Target, a bacterial response regulatory domain-containing protein: MASRSVRRKVLVVEDDEMLQELYRQLLEMLGYDSVVLGRAEEAIQALSTEAVDGVILDLVVPRETGLPVHEWIAQNRPELLRKTILASGDFTHPEIRSFTARHDVPKLVKPFGLADLSDILARLFGGPADPPGA

Starting binder, a nanobody numbered sequentially along its chain: QVQLVESGGGLVQAGGSLRLSCAASGFIDSIYAMAWYRQAPGKEREWVAAIYFIGNKIKYADSVKGRFTISRDNAKNTVYLQMNSLKPEDTAVYYCYVFSLGQYWGQGTQVTVSA

The predicted pose of the binder on its target:
């Protein structure tokens, strides 16, 4: 039986419904599967039960979604830390600056183009898996 | 030069209708989505409706579903927001948003719905 090519899967935490759908479409275009969730509790549950290759945490200021998920990853799935991207429209906010000063994390400035997302995912994963039947 | 021009705002009585336009020009890279956000006095800016050029999807915030319709002129980077059955709660500055190589916001157009 021929082996199946499996797309890399990216979990996204984003509370803005417009941006949730944008992430789904951009990731699909780039050849990634995605799980896009609006709340930290949902994300932690998904990380507990699903294999994901990477995470995008859209940071909401104050610290109510992204940072709790990052802390959970550090404690429970530390292999994902260097594959956990922080996305923000304002990396100058004091809490985000303080966090990124203590942790070497990949950053994605919102809003980003297709090339920005493609470049950071390629750096972290080496690219998407080949499509099935290639 | 990138430009976003909103128009169509105004004063209308509850139950009435308005049609907003947003014309996007000067973009040299692909536009992936256009959307409307709104900001009422003392509130945070909130998403209202979006057209995603990738995948040809349209989405609405729950508060406007069934009352507002977003559409696109196929030949132009122009989107419209048809707002029907307007309520005083819809009073806000409405902003056009474009996702391309960056974020681009219009200057906003005021919509005021009186009781």
């Amino acid at each position: 039986m021929a082996s199946r090519s499996v797309r890399r899967k990216v979990l996204v935490v984003e509370d803005d419904e417009m941006l949730q759908e944008l992430y789904r479409q951009l990731l699909e275009m780039l050849g990634y599967d995605s799980v896009v969730l609006g709340r930290a509790e949902e994300a932690i549950q998904a990380l507990s039960t699903e294999a994901v290759d990477g995470v995008i945490l859209d940071l909401v200021v104050p610290r109510e979604t992204g940072l709790p998920v990052h802390e959970w990853i550090a404690q429970n799935r530390p292999e994902l830390l260097r594959k956990t991207i922080l996305a923000s429209g304002d990396f100058t906010h004091p809490e985000i600056r303080s966090f990124t000063a203590r942790h070497d994390v990949p950053k994605l400035v919102k809003p980003f183009g297709l090339a920005d997302l493609s470049d950071i995912l390629a750096r972290l994963f080496g690219g998407p898996a080949d499509p099935p039947g290639a | 030069q990138v430009q976003l021009v909103e128009s169509g705002g105004g004063l209308v009585q509850a139950g009435g209708s308005l049609r907003l336009s947003c014309a996007a020009s000067g973009f040299i890279d692909s536009i992936y989505a256009m959307a409307w956000y709104r900001q009422a006095p003392g509130k945070e800016r909130e998403w209202v409706a979006a057209i995603y050029f990738i995948g040809n999807k349209i989405k609405y915030a729950d508060s406007v579903k069934g009352r507002f319709t977003i559409s696109r002129d196929n030949a132009k980077n122009t989107v419209y927001l048809q707002m029907n059955s307007l309520k005083p709660e819809d009073t806000a500055v409405y902003y056009c948003y474009v996702f391309s190589l960056g974020q681009y916001w219009g200057q906003g157009t005021q919509v005021t719905v009186s009781a």

The site on the target combines a helical stretch from Glu17 to Met29, the neighbouring Asp16, and a second patch from Lys110 to Leu114, mostly loop. Structures and outcomes here are computational: a prediction, not an assay, decides each verdict. Every swap is made in the binder, and each mutant is compared with the reference, the best design so far.

## Mutant 1

Q: Lys57 in CDR2 packs against the target's Glu21 and forms a salt bridge with it. Is K57T predicted to bind better or worse than the starting design?

A: Better, and it becomes the reference. Thr57 hydrogen-bonds to the target's Gln25, as does the backbone of binder Gly55. A short polar side chain may let the loop settle against the helix.

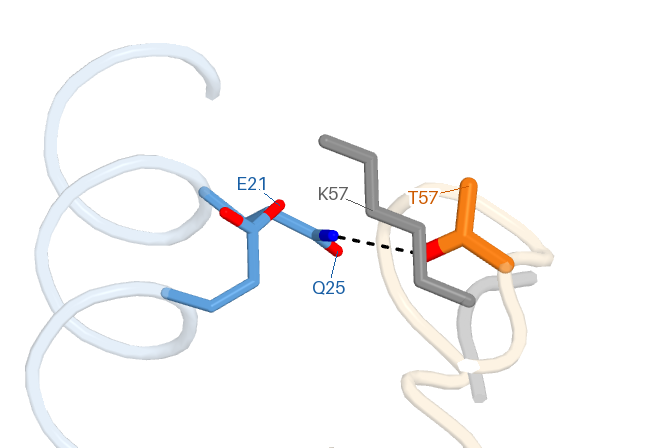
K57T near Glu21 and Gln25, with the old side chain gray, the new one orange and target residues blue. Only one of the repeated predictions is pictured each time, with dashes for its possible hydrogen bonds; a bond that most other predictions lack is treated as absent in the text.

## Mutant 2

Q: Gly55 meets the target's Gln25 through a backbone hydrogen bond. Is predicted binding preserved, improved or reduced following G55R?

A: Improved, so this swap is kept too. Arg55 retains that bond, lies against Gln25 and forms a salt bridge with the target's Glu28, while binder Tyr32 gains contact with target Leu26. The long cation probably uses surface that glycine cannot reach.

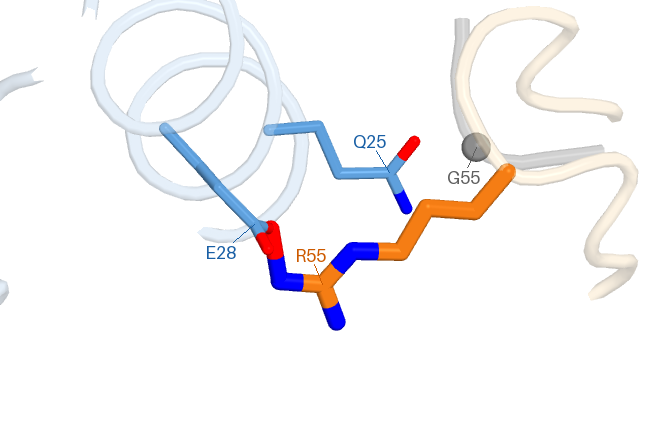
G55R with the target's Gln25 and Glu28.

## Mutant 3

Q: Ile54 rests on the target's Gln25, Leu26 and Met29. With I54L as the only change, would predicted binding stay the same?

A: No, it would fall sharply. Leu54 touches the same residues, but binder Arg55 loses its backbone bond to Gln25. Different branching may nudge the loop, though the contacts hardly explain so large a drop.

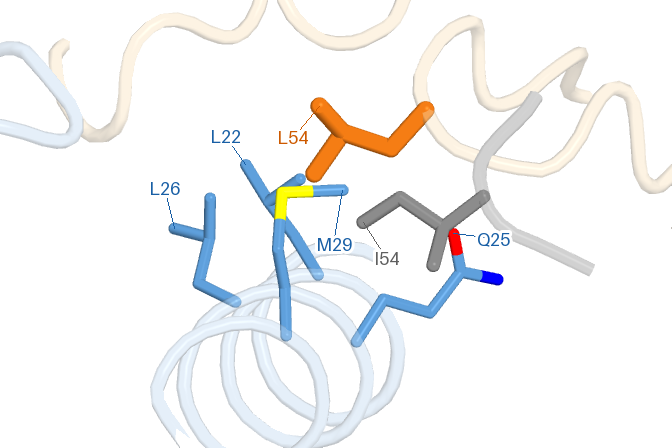
I54L with the target's Leu22, Gln25, Leu26 and Met29.

## Mutant 4

Q: Gln103 in CDR3 packs against the target's Pro111 and hydrogen-bonds to the Phe112 backbone. Should Q103L bind better or worse in the model?

A: Far worse. Leu103 finds no stable contact, the binder shifts, and its Tyr97 leaves the target's Met18. This spot beside exposed backbone seems to prefer a polar tip.

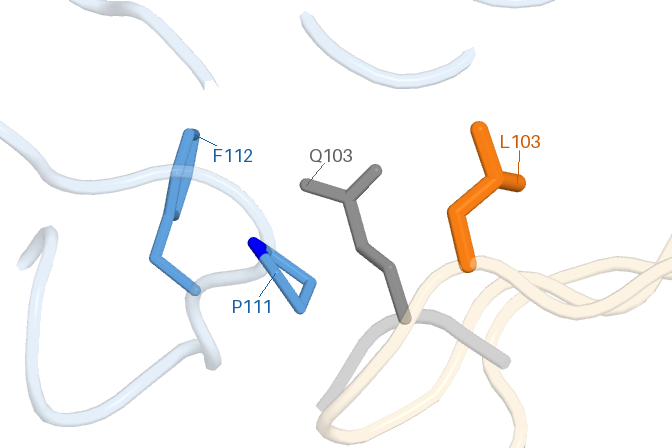
Q103L with the target's Pro111 and Phe112.

## Mutant 5

Q: Ile54 lies on the target's Gln25, Leu26 and Met29, and Phe99 on its Leu22, Leu26 and Gly113. Ser100 grazes target Gly113 and Leu114, while Ile58 has no lasting contact. What does I54L/I58T/F99Y/S100G do to predicted binding?

A: It improves it, and all four swaps enter the reference. Tyr99 packs against the target's Leu19, Leu22 and Pro111 and hydrogen-bonds to the Phe112 backbone. Binder Tyr32 gains a bond to the target's Leu114 backbone. Leu54 keeps Leu26 and Met29, while Thr58 and Gly100 touch little or nothing.

The new hydroxyl is a plausible contributor, but no swap can be credited alone. I54L, harmful by itself, is tolerated in this company.

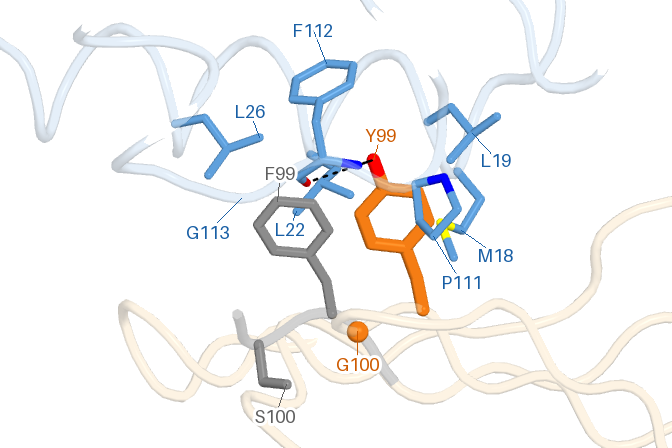
F99Y and S100G with the target's Leu19, Leu22, Pro111, Phe112 and Gly113.

## Mutant 6

Q: Tyr32 and Tyr52 hydrogen-bond to the target's backbone at Leu114 and Met18, respectively. Leu54 covers target Leu26 and Met29, and Lys59 leans on target Glu21. Would Y32F/Y52W/L54A/K59E leave predicted binding unchanged?

A: No, it would drop steeply, and the model cannot place the binder reliably. Losing two hydroxyls, shrinking a hydrophobic contact and putting an acid beside Glu21 could each contribute.

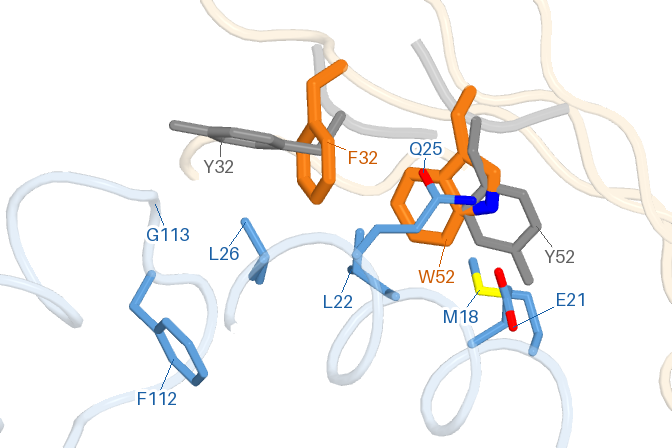
Y52W and Y32F laid onto the reference pose, with the target's Met18, Glu21, Leu22, Gln25, Leu26 and Gly113.

## Mutant 7

Q: Leu54 contacts the target's Leu26 and Met29, Arg55 its Gln25, and Tyr97 its Met18. Tyr99 spans target Leu19, Leu22, Pro111 and Phe112. Is L54W/R55L/Y97T/Y99R expected to bind better or worse?

A: Far worse. Trp54 keeps only Met29, Leu55 stays on Gln25, and Thr97 loses Met18. Arg99 touches Met18 and Leu19 but lacks the bond to Phe112. A charge probably suits this hydrophobic patch poorly, though the four effects cannot be separated.

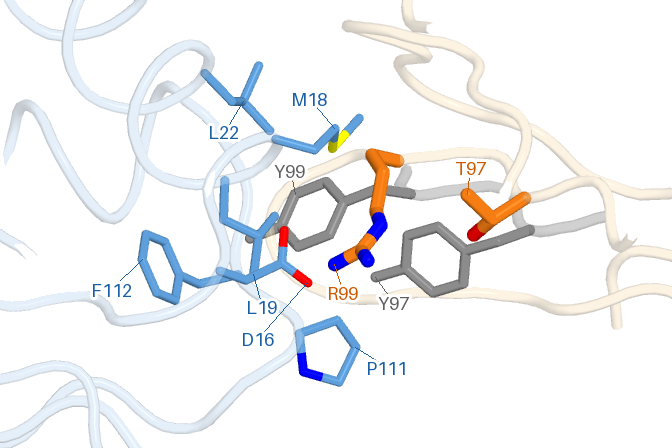
Y99R and Y97T with the target's Met18, Leu19, Leu22, Pro111 and Phe112.

## Mutant 8

Q: Ala35 and Tyr97 both touch the target's Met18, Leu54 sits on its Leu26 and Met29, and Leu101 brushes its Pro111. Is predicted binding preserved, improved or reduced by A35G/L54E/Y97L/L101G?

A: Greatly reduced. Leu97 still reaches Met18, but Gly35 scarcely does, and Glu54 loses Leu26. Binder Gln103 also leaves Pro111. Thinner packing and a carboxylate on a nonpolar surface are plausible causes.

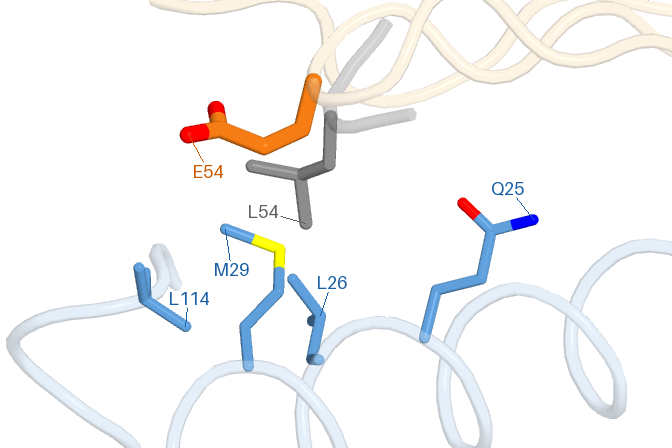
L54E with the target's Gln25, Leu26, Met29 and Leu114.

## Mutant 9

Q: Tyr52 bonds to the target's Met18 backbone and lies across its Glu21, Leu22 and Gln25. Leu54 and Arg55 touch the same helix further along, and Leu101 skims target Pro111. Would predicted binding stay the same with Y52T/L54F/R55N/L101M?

A: No, it would decrease sharply, with no trustworthy binding arrangement. Threonine is probably too short to replace the tyrosine, but the other swaps may share the blame.

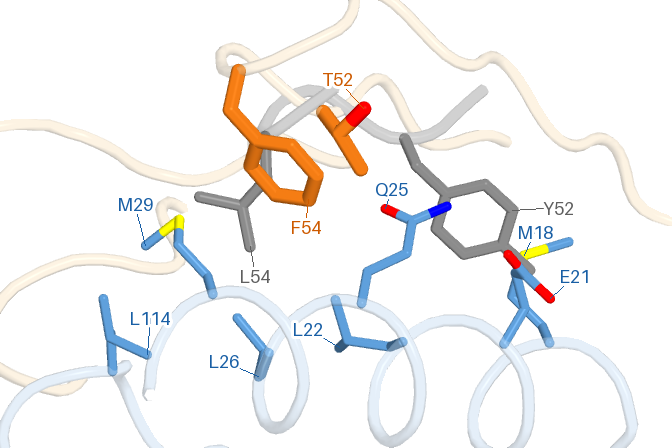
L54F and Y52T with the target's Met18, Glu21, Leu22, Gln25, Leu26 and Met29.

## Mutant 10

Q: Tyr52 offers the target's helix both a ring and a hydroxyl bonded to the Met18 backbone. Is Y52F alone predicted to bind better or worse?

A: Far worse. Phe52 still packs along the helix, but the bond is gone and the binder moves. Its Ala35, Tyr37 and Trp47 lose contacts with the target's Met18, Asp16 and Glu17, respectively. The hydroxyl appears to help hold the whole binder in register.

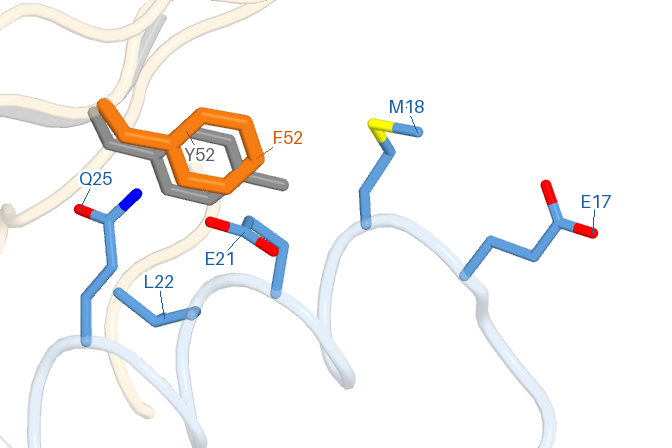
Y52F with the target's Glu17, Met18, Glu21, Leu22 and Gln25.

## Mutant 11

Q: In the current reference, Gln103 rests against the target's Pro111. Does Q103E preserve, improve or reduce predicted binding?

A: It preserves it, and the reference stands. Glu103 keeps the Pro111 contact, and binder Tyr99 adds packing against target Phe112. No salt bridge appears with the target's nearby Lys110. Given the earlier leucine result, shape and polarity seem to matter more here than charge.

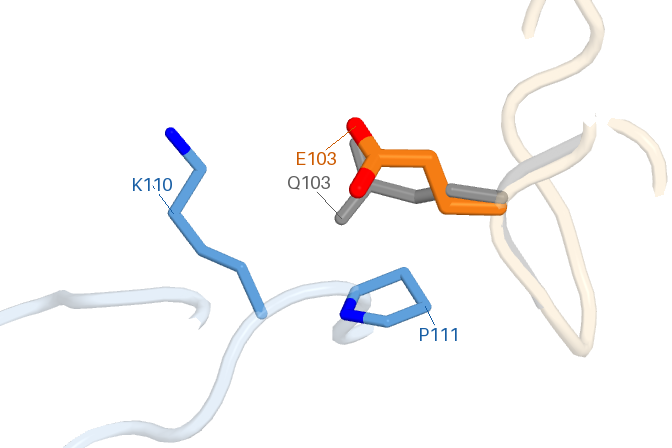
Q103E with the target's Lys110 and Pro111.

## Mutant 12

Q: Ala50 only grazes the target's Met18, as Gly100 and Leu101 do its Pro111, while Arg55 lies on its Gln25. Would A50L/R55T/G100L/L101P leave predicted binding the same?

A: No, it would fall a long way, although every new residue makes contact. Leu50 packs against Met18, Thr55 bonds to Gln25, Leu100 reaches target Leu22 and Phe112, and Pro101 forms a backbone bond with Phe112. However, binder Ala35, Tyr37 and Trp47 lose the same contacts as with Y52F. The added bulk may lever that side away.

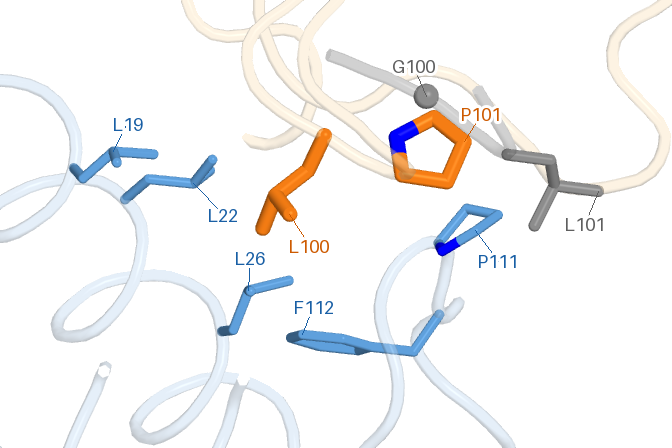
G100L and L101P with the target's Leu19, Leu22, Leu26, Pro111 and Phe112.

## Mutant 13

Q: Tyr52 sits over the target's Glu21, Leu22 and Gln25, bonded to the Met18 backbone. Is Y52W alone expected to bind better or worse?

A: Far worse. Trp52 keeps both the packing and a bond to Met18, yet binder Trp47, Lys59 and Tyr32 lose their packing on target Met18, Glu21 and Leu114, respectively. The larger ring may displace its neighbours, so a hydrogen bond alone seems insufficient.

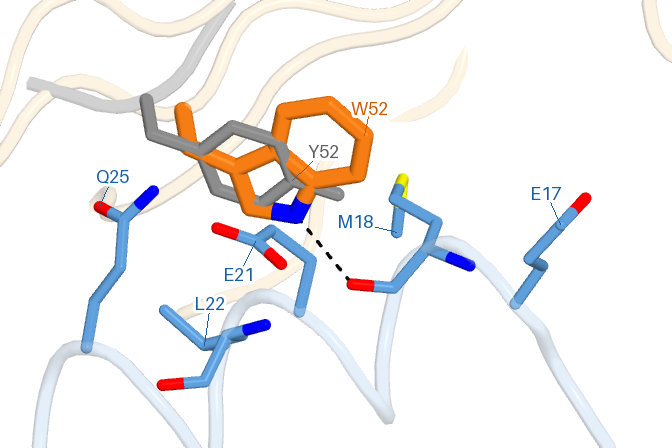
Y52W with the target's Glu17, Met18, Glu21, Leu22 and Gln25.

## Mutant 14

Q: Leu54 covers the target's Leu26 and Met29, Thr57 bonds to its Gln25, Tyr97 touches its Met18, and Tyr99 bonds to its Phe112 backbone. How does predicted binding respond to L54R/T57I/Y97I/Y99F?

A: It is strongly reduced, and the binder's placement is uncertain. The swaps remove two hydrogen-bonding hydroxyls, shrink position 97 and bring a charge to a hydrophobic patch. Which matters most is unresolved.

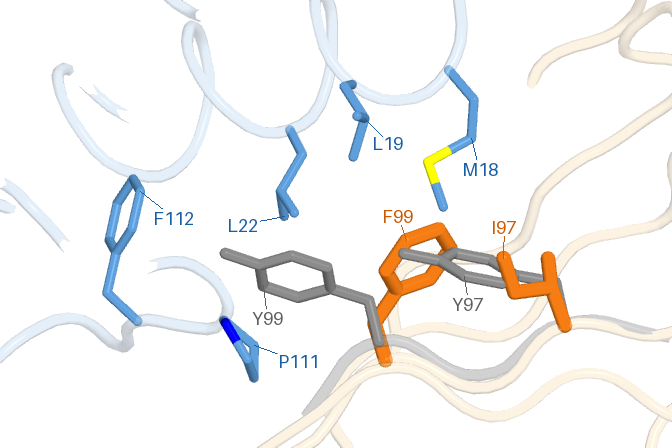
Y99F and Y97I laid onto the reference pose, with the target's Met18, Leu19, Leu22, Pro111 and Phe112.

## Mutant 15

Q: Tyr97 packs against the target's Met18. If Y97V were the only difference, would predicted binding remain the same?

A: No, it would decrease greatly. Val97 makes no stable contact, the binder shifts, and its Tyr99 moves onto Met18, giving up the target's Pro111 and the bond to Phe112. The large ring at 97 probably both covers Met18 and supports Tyr99.

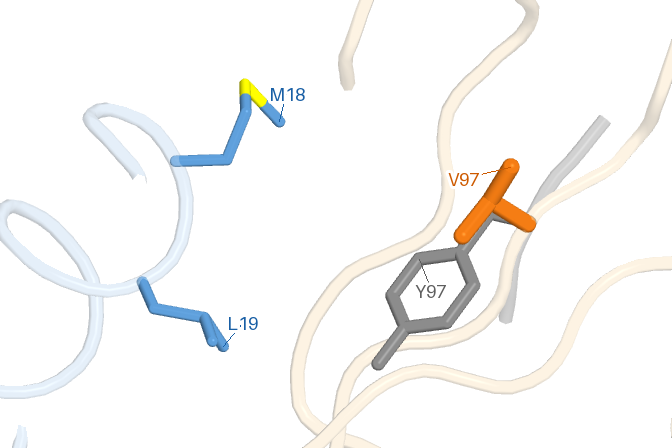
Y97V with the target's Met18 and Leu19.

## Mutant 16

Q: Tyr32 touches the target's Leu26, Gly113 and Leu114 and bonds to the Leu114 backbone. Arg55 lies on target Gln25, Gln103 rests on target Pro111, and Leu101 brushes that proline. Is Y32V/R55Q/L101F/Q103G predicted to bind better or worse?

A: Far worse, with no dependable model of the complex. Shortening positions 32 and 103 likely weakens the hold on the target's second patch, though neither swap is tested alone.

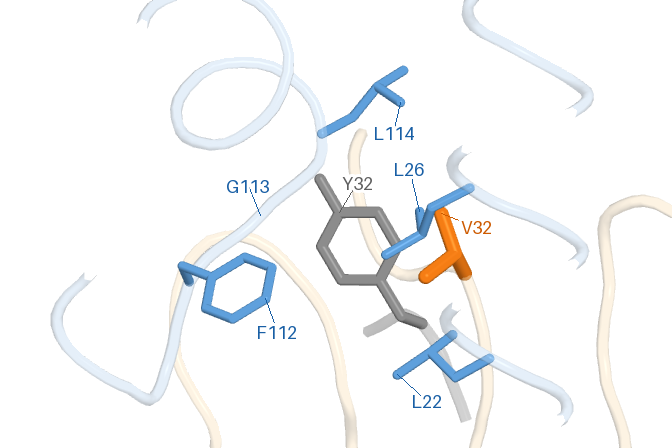
Y32V with the target's Leu22, Leu26, Phe112, Gly113 and Leu114.

## Mutant 17

Q: Tyr99 packs against the target's Leu19, Leu22 and Pro111 and bonds to the Phe112 backbone. Is predicted binding preserved, improved or reduced following Y99N?

A: Reduced, though less severely than with Y97V. Asn99 keeps only Leu22. It is polar, but apparently too short to fill the space or reach the backbone.

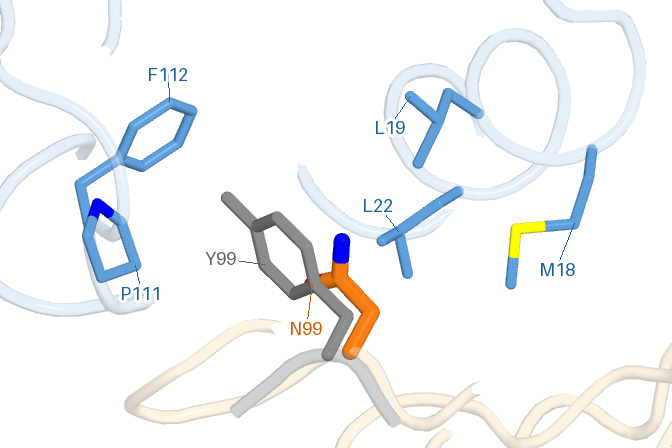
Y99N with the target's Met18, Leu19, Leu22, Pro111 and Phe112.

## What the target wants

The best design is mutant 5, carrying I54L/G55R/K57T/I58T/F99Y/S100G. Its interface is modelled with confidence, and it is predicted to bind far better than the starting nanobody.

Its sequence: QVQLVESGGGLVQAGGSLRLSCAASGFIDSIYAMAWYRQAPGKEREWVAAIYFLRNTTKYADSVKGRFTISRDNAKNTVYLQMNSLKPEDTAVYYCYVYGLGQYWGQGTQVTVSA

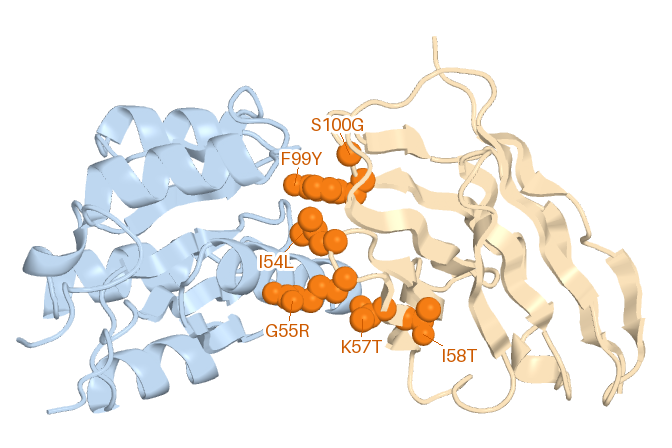
The final complex, with the target pale blue, the binder pale orange and side chains that differ from the start as orange spheres.

The predictions favor tyrosines that cover hydrophobic surface while bonding to the target's backbone: binder Tyr52 to Met18, Tyr99 to Phe112 and Tyr32 to Leu114. The evidence is strongest at 52, where neither phenylalanine nor tryptophan substitutes, and weakest at 32, which is changed only in combinations. Binder Tyr97, Ala35 and Trp47 surround the target's Met18, with Tyr37 bonded to its Asp16.

At the edges, the predictions favor threonine at binder position 57 and arginine at 55, both facing the target's Gln25, and glutamine or glutamate at 103 against its Pro111. Position 54 appears to suit a medium aliphatic side chain over target Leu26 and Met29, with the choice depending on the other swaps present.

They disfavor shrinking the rings at 97 and 99, leucine at 103 and, less certainly, charges at 54 or 99. Extra bulk also seems a poor bargain when it costs the contacts with the target's Asp16, Glu17 and Met18.